A nanobody against TFB5, one swap at a time

The surface this nanobody covers is a stretch of beta sheet with neighbouring helices and loops, carrying both hydrophobic and polar side chains. It belongs to general transcription and DNA repair factor IIH subunit TFB5, from the PX clade. Every structure and outcome here is computed, with no binding measurement behind it.

The target sequence is: MSNVRTSRKGVLITCDVPTKQFILHLNSKQAQGFIINDLDETHLFVEASAVHEIREQLERLQEMNVYVRQA

The starting nanobody is: EVQLVESGGGLVQAGDSLRLSCTASGRISSRNPMAWFRQAPGKEREFVSVIVRSAGFTDYADSVRGRFSISADSAKNTVYLQMNSLKPEDTAVYYCAVLLYESRLDVYDSESGYHWGQGTQVTVSS

The predicted pose of the binder on its target:
């Protein structure tokens, strides 16, 4: 047990429910996935290496929508 | 509006322990990440620890992992940082912070829109 270190290379993501569902969809398209822990409706702990792709896909989604929720 | 008040800082010797407290006035959801950051003179404010109470999740900077422990008392709207085995390099102003906005990917960055407390000085001698 001492060598399982899921939290050391991960990043906490806080997001709204629709954004989380989109991220879960992105994760399902990959064989290994990038989600370390699905924490609750608005929080995920993901591989640090995945953050860039997640951000890019969220930006692309925002460009497709005229009214995107801000902060 | 939310205000955060830190307490528990002081001057201690290397190897000592301190417990910092942060009490929030106002309403904070258990879903809002609450964090400790610290800033030494001449350095950028750096991440120390985060807790998400609703998820029972905690994380730590590598420099403090194993020595520091973050916890919360939701009944008192209070977050704690237990700091053990203190070293001179832990000397800094420690800030309590809460992230009130949704859809943040970079909770480890001090520029992510945290609401900040005033800070409490921790000085570790020798």
């Amino acid at each position: 047990m001492s060598n399982v270190r899921t939290s050391r290379k991960g990043v906490l993501i806080t997001c709204d429910v629709p954004t989380k569902q989109f991220i879960l969809h992105l994760n399902s398209k990959q064989a290994q996935g990038f989600i370390i822990n699905d924490l609750d409706e608005t929080h995920l702990f993901v591989e640090a290496s995945a953050v860039h792709e997640i951000r890019e896909q969220l930006e692309r989604l925002q460009e497709m929508n005229v009214y995107v929720r801000q902060a | 509006e939310v205000q955060l008040v830190e307490s528990g800082g002081g001057l201690v010797q290397a190897g000592d322990s301190l417990r910092l407290s942060c009490t929030a006035s106002g309403r904070i959801s258990s879903r809002n990440p609450m964090a400790w950051f610290r800033q030494a003179p001449g350095k950028e404010r750096e991440f120390v620890s985060v807790i998400v109470r609703s998820a029972g999740f905690t994380d730590y900077a590598d420099s403090v992992r194993g020595r520091f422990s973050i916890s919360a008392d939701s009944a008192k709207n209070t977050v704690y940082l237990q700091m053990n085995s203190l070293k001179p390099e832990d000397t800094a102003v420690y800030y309590c912070a809460v992230l009130l906005y949704e859809s943040r990917l970079d909770v480890y960055d001090s520029e992510s829109g945290y609401h900040w407390g005033q800070g409490t000085q921790v000085t570790v001698s020798s």

Residues are numbered sequentially along each chain, without an antibody numbering scheme. Each step makes one swap in the working design, the best so far.

Does Tyr108Gln, in the binder's CDR3 loop, improve binding, or is it a liability?

Prediction: Neither; it's about neutral. The binder has no reliable placement on the target with either residue, so there are no contacts to compare. The starting nanobody remains the working design.

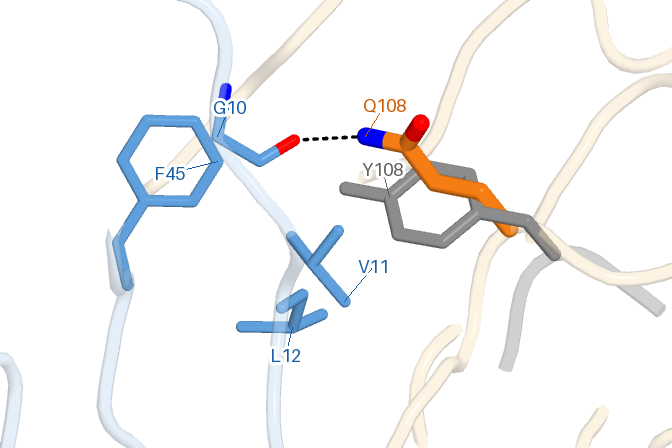
Tyr108Gln is shown with target Val11, Leu12 and Phe45, the old side chain in gray, the new in orange and the target's residues in blue. Only one of the repeated predictions is pictured each time, with dashes for its possible hydrogen bonds; the text follows the consensus of the predictions, so the two can differ.

Would Pro33Asn, in CDR1, be a step backward for this binder?

Prediction: No, a step forward, and the swap is kept. The binder now takes a defined position, with Asn33 hydrogen bonding to target Thr14 and His43. Unlike proline, asparagine has a side chain that donates and accepts hydrogen bonds, which probably suits this polar spot on the sheet.

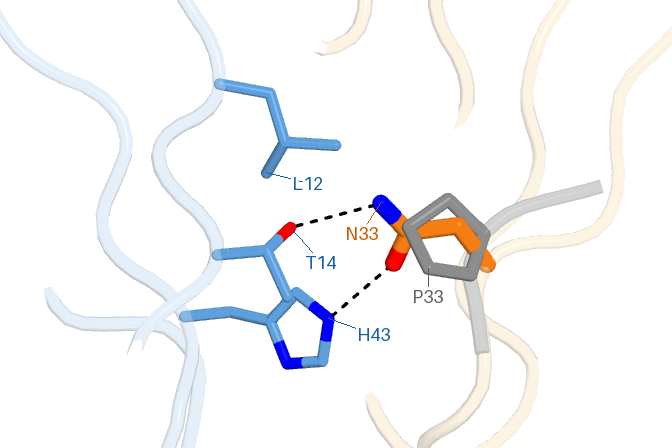
Pro33Asn is shown with target Leu12, Thr14 and His43.

Does Phe57Tyr, in CDR2, compromise recognition of the target?

Prediction: Yes, severely, so Phe57 stays. Its ring lies against target Leu12, Leu39 and Phe45, whereas the tyrosine variant cannot be placed reliably. The added hydroxyl may be costly to bury in this hydrophobic patch.

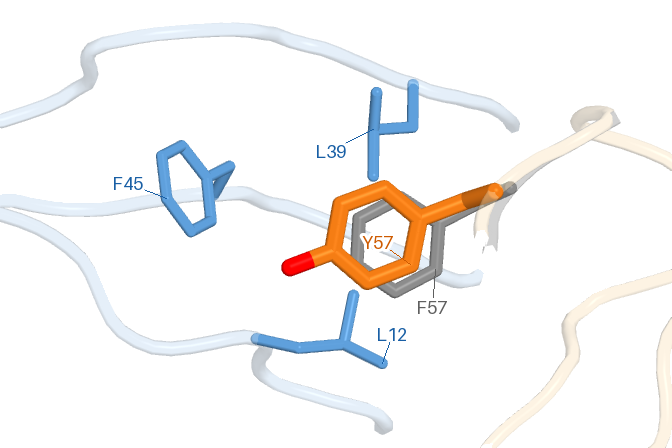
Phe57Tyr is shown with target Leu12, Leu39 and Phe45.

With Asn33 in the binder, does Tyr108Gln improve binding, or is it a liability?

Prediction: It improves binding and joins the working design. Like tyrosine, glutamine rests against target Val11 and Leu12 and hydrogen bonds to the Leu12 backbone, but it adds a bond between the two main chains there. Binder Asp106 gains a similar bond with target Thr14, the backbone of binder Arg104 bonds to target Thr19, and binder Val107 reaches target Ile13. Meanwhile, binder Arg31, Val52 and Ala55 lose contacts with target His43, Leu12 and Leu39, respectively.

The slimmer side chain seems to let CDR3 pair with the target's strand. Since the same swap is neutral alongside Pro33, its value apparently depends on the rest of the binder.

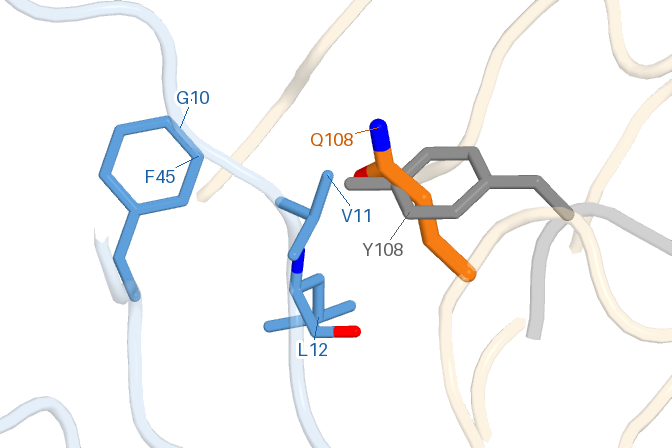
Tyr108Gln is shown with target Gly10, Val11, Leu12 and Phe45.

Would Val52Leu, in CDR2, be a step backward for this binder?

Prediction: Yes, binding worsens sharply, and the swap is dropped. Val52 sits against target His43, and with leucine the binder's position becomes uncertain. There may be no room for a longer side chain.

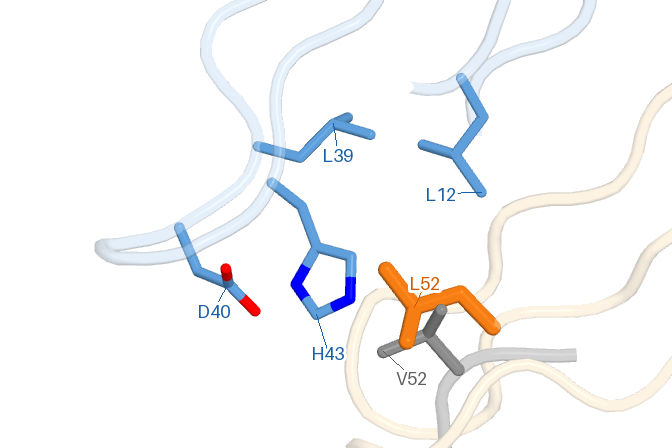
Val52Leu is shown with target Leu12, Leu39, Asp40 and His43.

Does Val107Asp, in CDR3, compromise recognition of the target?

Prediction: Yes, badly, so Val107 stays. Valine nestles among target Val11, Ile13 and Val51, while aspartate yields no convincing complex. Stripping water from a carboxylate among these nonpolar residues is the likely cost.

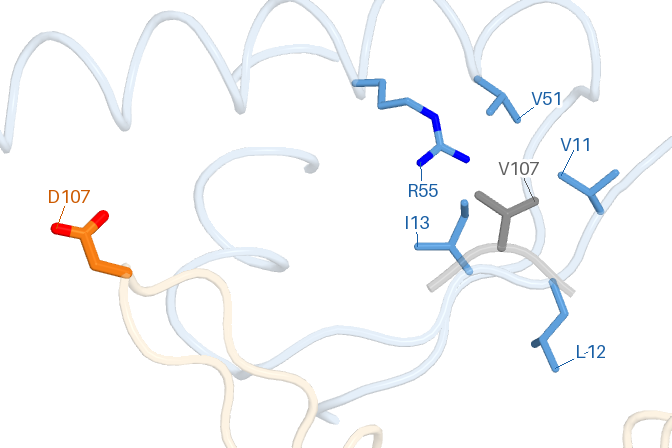
Val107Asp is overlaid on the earlier pose, with target Val11, Ile13 and Val51.

Does Arg104Phe, in CDR3, improve binding, or is it a liability?

Prediction: It's a serious liability and is discarded. Arg104 makes a backbone hydrogen bond to target Thr19, and the phenylalanine variant has no dependable placement. A backbone contact does not explain this sensitivity, though a rigid, bulky ring might disturb the loop.

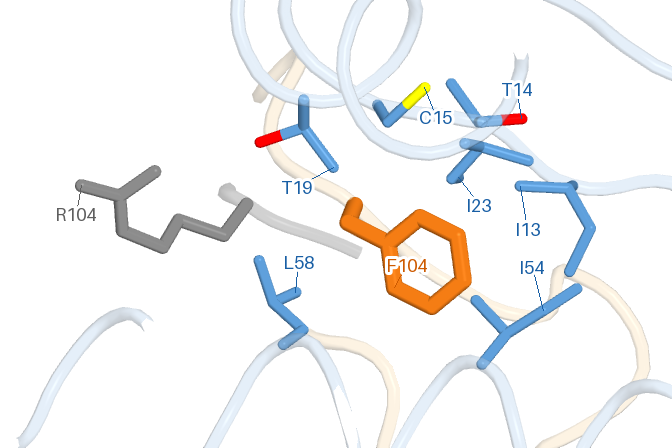
Arg104Phe is overlaid on the earlier pose, with target Thr19, Ile23 and Leu58.

Would Phe57Leu, in CDR2, be a step backward for this binder?

Prediction: Yes, binding worsens greatly, so Phe57 remains. Its packing against target Leu12, Leu39 and Phe45 gives way to an uncertain complex. Leucine is hydrophobic and tyrosine aromatic, yet neither serves, suggesting that the patch needs a broad ring with no polar tip.

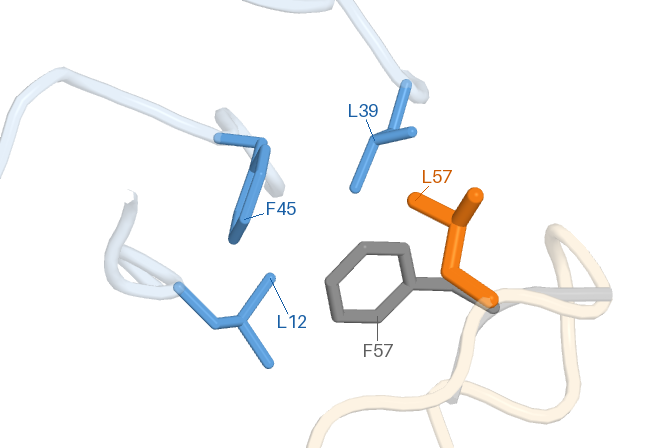
Phe57Leu is overlaid on the earlier pose, with target Leu12, Leu39 and Phe45.

Does Ala55Glu, in CDR2, compromise recognition of the target?

Prediction: Yes, heavily, and the swap is dropped. Ala55 only grazes target Leu39 and Asp40, yet glutamate leaves the binder without a clear position. Crowding, or repulsion from target Asp40, could be responsible.

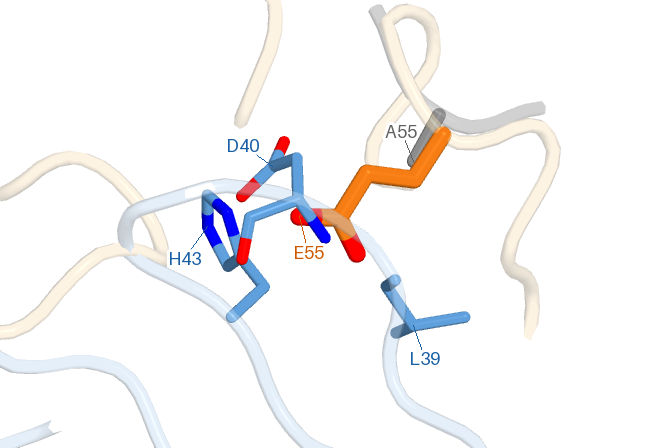
Ala55Glu is overlaid on the earlier pose, with target Leu39 and Asp40.

Does Asp59Met, in CDR2, improve binding, or is it a liability?

Prediction: It's a major liability, so Asp59 stays. Aspartate lies against target Phe45, and methionine gives no reliable arrangement. Methionine would seem a natural partner for an aromatic ring, so the contacts leave this result unexplained.

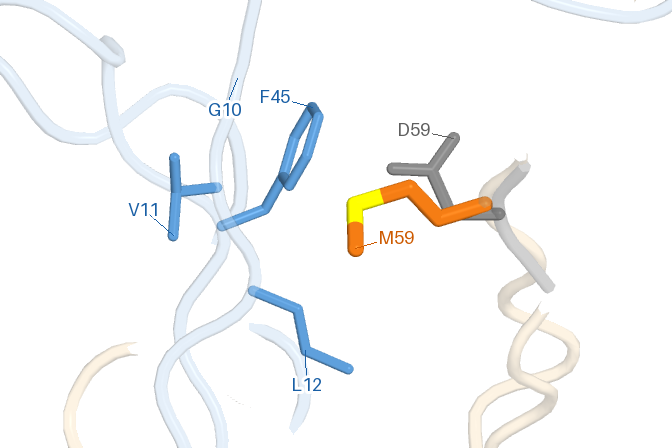
Asp59Met is shown with target Leu12 and Phe45.

Would Asp106His, in CDR3, be a step backward for this binder?

Prediction: No, a step forward, and His106 enters the working design. Both residues lean on target Thr14 and share a main-chain hydrogen bond with it, while binder Leu105 loses its contact with target Arg55. Removing a negative charge may help, but the contacts do not account for the gain.

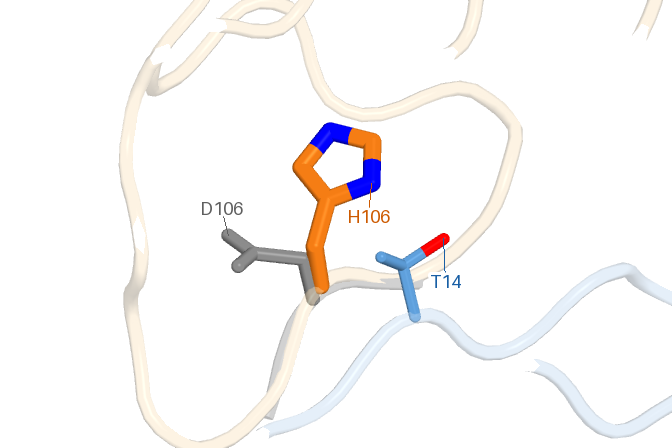
Asp106His is shown with target Thr14.

With His106 in the binder, does Val52Leu compromise recognition of the target?

Prediction: Yes, severely again, so Val52 stays. Valine now touches target Leu12 and His43. With leucine the binder shifts, position 52 meets target Leu61 and Met64 instead, and the salt bridge from binder framework Asp62 to target Lys9 is lost. This too suggests that leucine does not fit the original site.

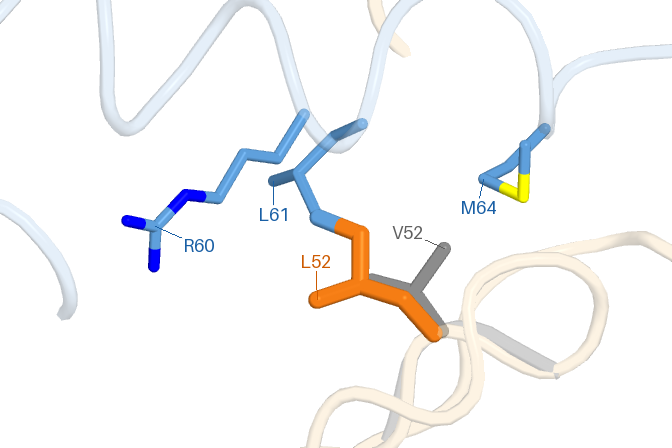
Val52Leu is shown with target Arg60, Leu61 and Met64, the old binder overlaid on the new pose.

Does Ser103Pro, in CDR3, improve binding, or is it a liability?

Prediction: It improves binding and is carried forward. Serine merely brushes target Cys15 and Asp16, whereas proline forms a main-chain hydrogen bond with Asp16. Binder Glu102 also gains contact with target Thr42, though binder Arg31 loses a salt bridge to target Glu41. Proline has no backbone NH, so its ring probably helps by holding its carbonyl in place to accept the bond.

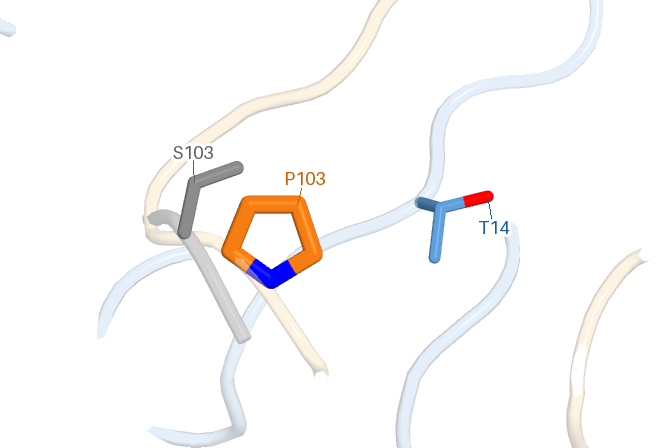
Ser103Pro is shown with target Thr14.

Would Leu105Arg, in CDR3, be a step backward for this binder?

Prediction: Yes, binding worsens steeply, and Leu105 is retained. In the working design it fits between target Ile13 on the strand and Ile54, Arg55 and Leu58 on a helix. The arginine variant has no trustworthy placement, plausibly because it brings a positive charge into a largely hydrophobic groove beside another arginine.

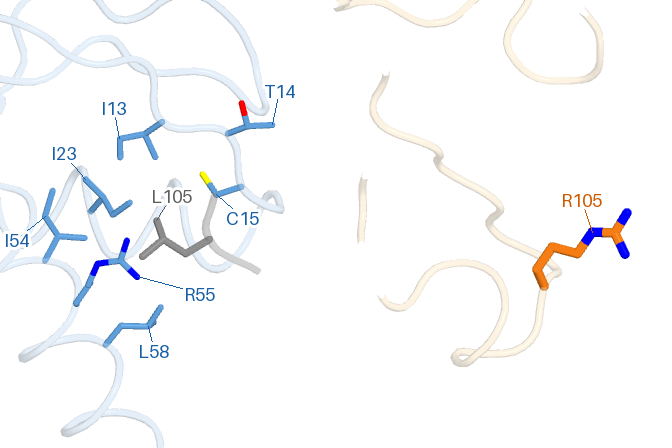
Leu105Arg is overlaid on the earlier pose, with target Ile13, Ile54, Arg55 and Leu58.

Does His106Ile, in CDR3, compromise recognition of the target?

Prediction: Yes, recognition is compromised, so His106 stays. Isoleucine keeps the main-chain bond with target Thr14 but no longer packs against it, while binder Val107 gains contact with target Val11. The lost packing may matter, although aspartate also has it, so it cannot fully explain the preference for histidine.

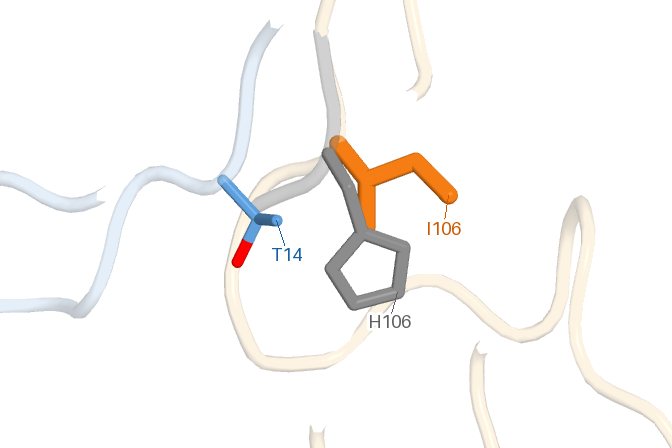
His106Ile is shown with target Thr14.

Does Ala55Thr, in CDR2, improve binding, or is it a liability?

Prediction: It's a severe liability and is set aside. Alanine's glancing contact with target Leu39 and Asp40 gives way to an ill-defined complex. Because uncharged threonine fails as glutamate does, size is a likelier common cause than charge.

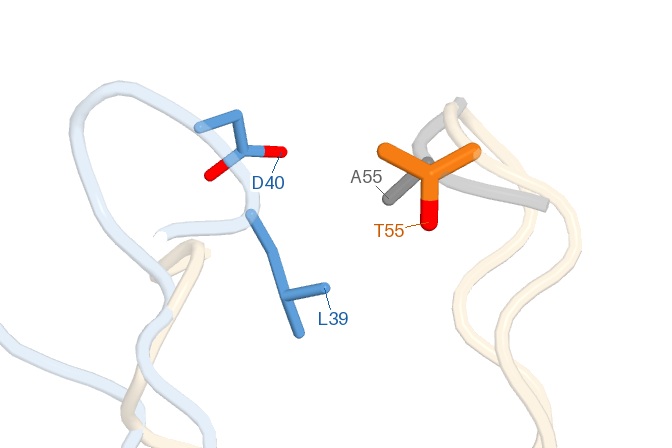
Ala55Thr is overlaid on the earlier pose, with target Leu39 and Asp40.

Would Arg104Thr, in CDR3, be a step backward for this binder?

Prediction: No, more like standing still, and the working design keeps Arg104. By now arginine also touches and hydrogen bonds to target Gln62. Threonine gives up those contacts but preserves the backbone bond to target Thr19. The arginine side chain thus appears dispensable, even though phenylalanine is not tolerated.

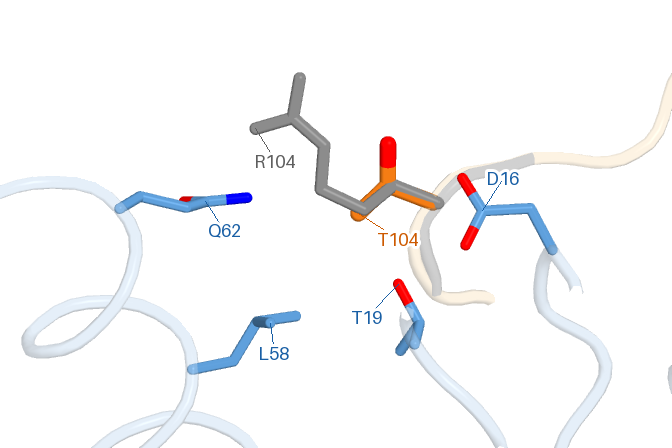
Arg104Thr is shown with target Asp16, Thr19, Leu58 and Gln62.

Does Gln108Asn, in CDR3, compromise recognition of the target?

Prediction: Yes, greatly, so Gln108 stays. Asparagine keeps the main-chain pairing and packing with target Leu12, but loses the additional bond to that residue's backbone and the contact with target Val11. Binder Val107 also trades target Ile13 and Val51 for Val11. An amide one carbon shorter probably cannot reach its partner, unsettling the neighbouring residue as well.

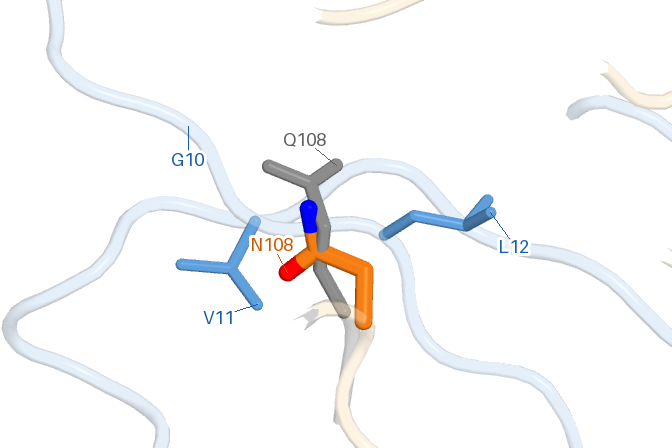
Gln108Asn is shown with target Gly10, Val11 and Leu12.

The best design overall carries Pro33Asn, Ser103Pro, Asp106His and Tyr108Gln. It has a confidently modelled interface and is predicted to bind far better than the starting nanobody.

Its sequence is: EVQLVESGGGLVQAGDSLRLSCTASGRISSRNNMAWFRQAPGKEREFVSVIVRSAGFTDYADSVRGRFSISADSAKNTVYLQMNSLKPEDTAVYYCAVLLYEPRLHVQDSESGYHWGQGTQVTVSS

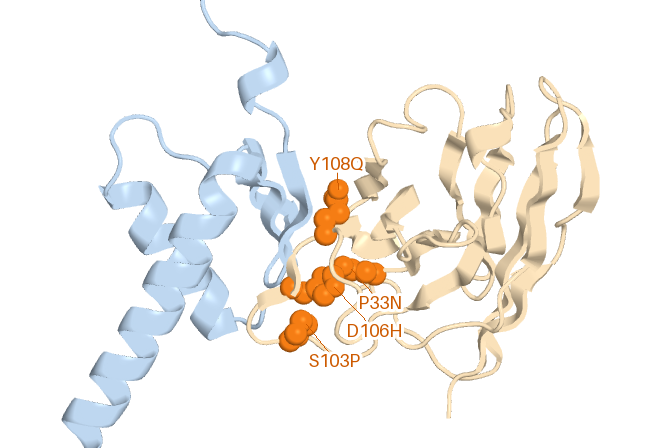
The whole final complex is shown with the target in pale blue, the binder in pale orange and the side chains that differ from the start as orange spheres.

Against this target, the predictions favor a CDR3 that runs alongside target Leu12 to Asp16, pairing backbone to backbone through binder positions 103, 106 and 108. Of the residues tried, they prefer rigid proline at 103, histidine at 106 and the reach of glutamine at 108. Between these, hydrophobic Leu105 and Val107 fill the target's groove between strand and helix. On the sheet, the predictions favor the binder's Asn33 amide by target Thr14 and His43, and its plain Phe57 ring on target Leu12, Leu39 and Phe45.

They also favor keeping the binder's compact Val52 and Ala55, along with Asp59, while position 104 accepts arginine or threonine. The binder changes they argue against are charge at 105 or 107, extra bulk at 52 or 55, tyrosine or leucine at 57, methionine at 59, phenylalanine at 104, isoleucine at 106 and a shorter amide at 108.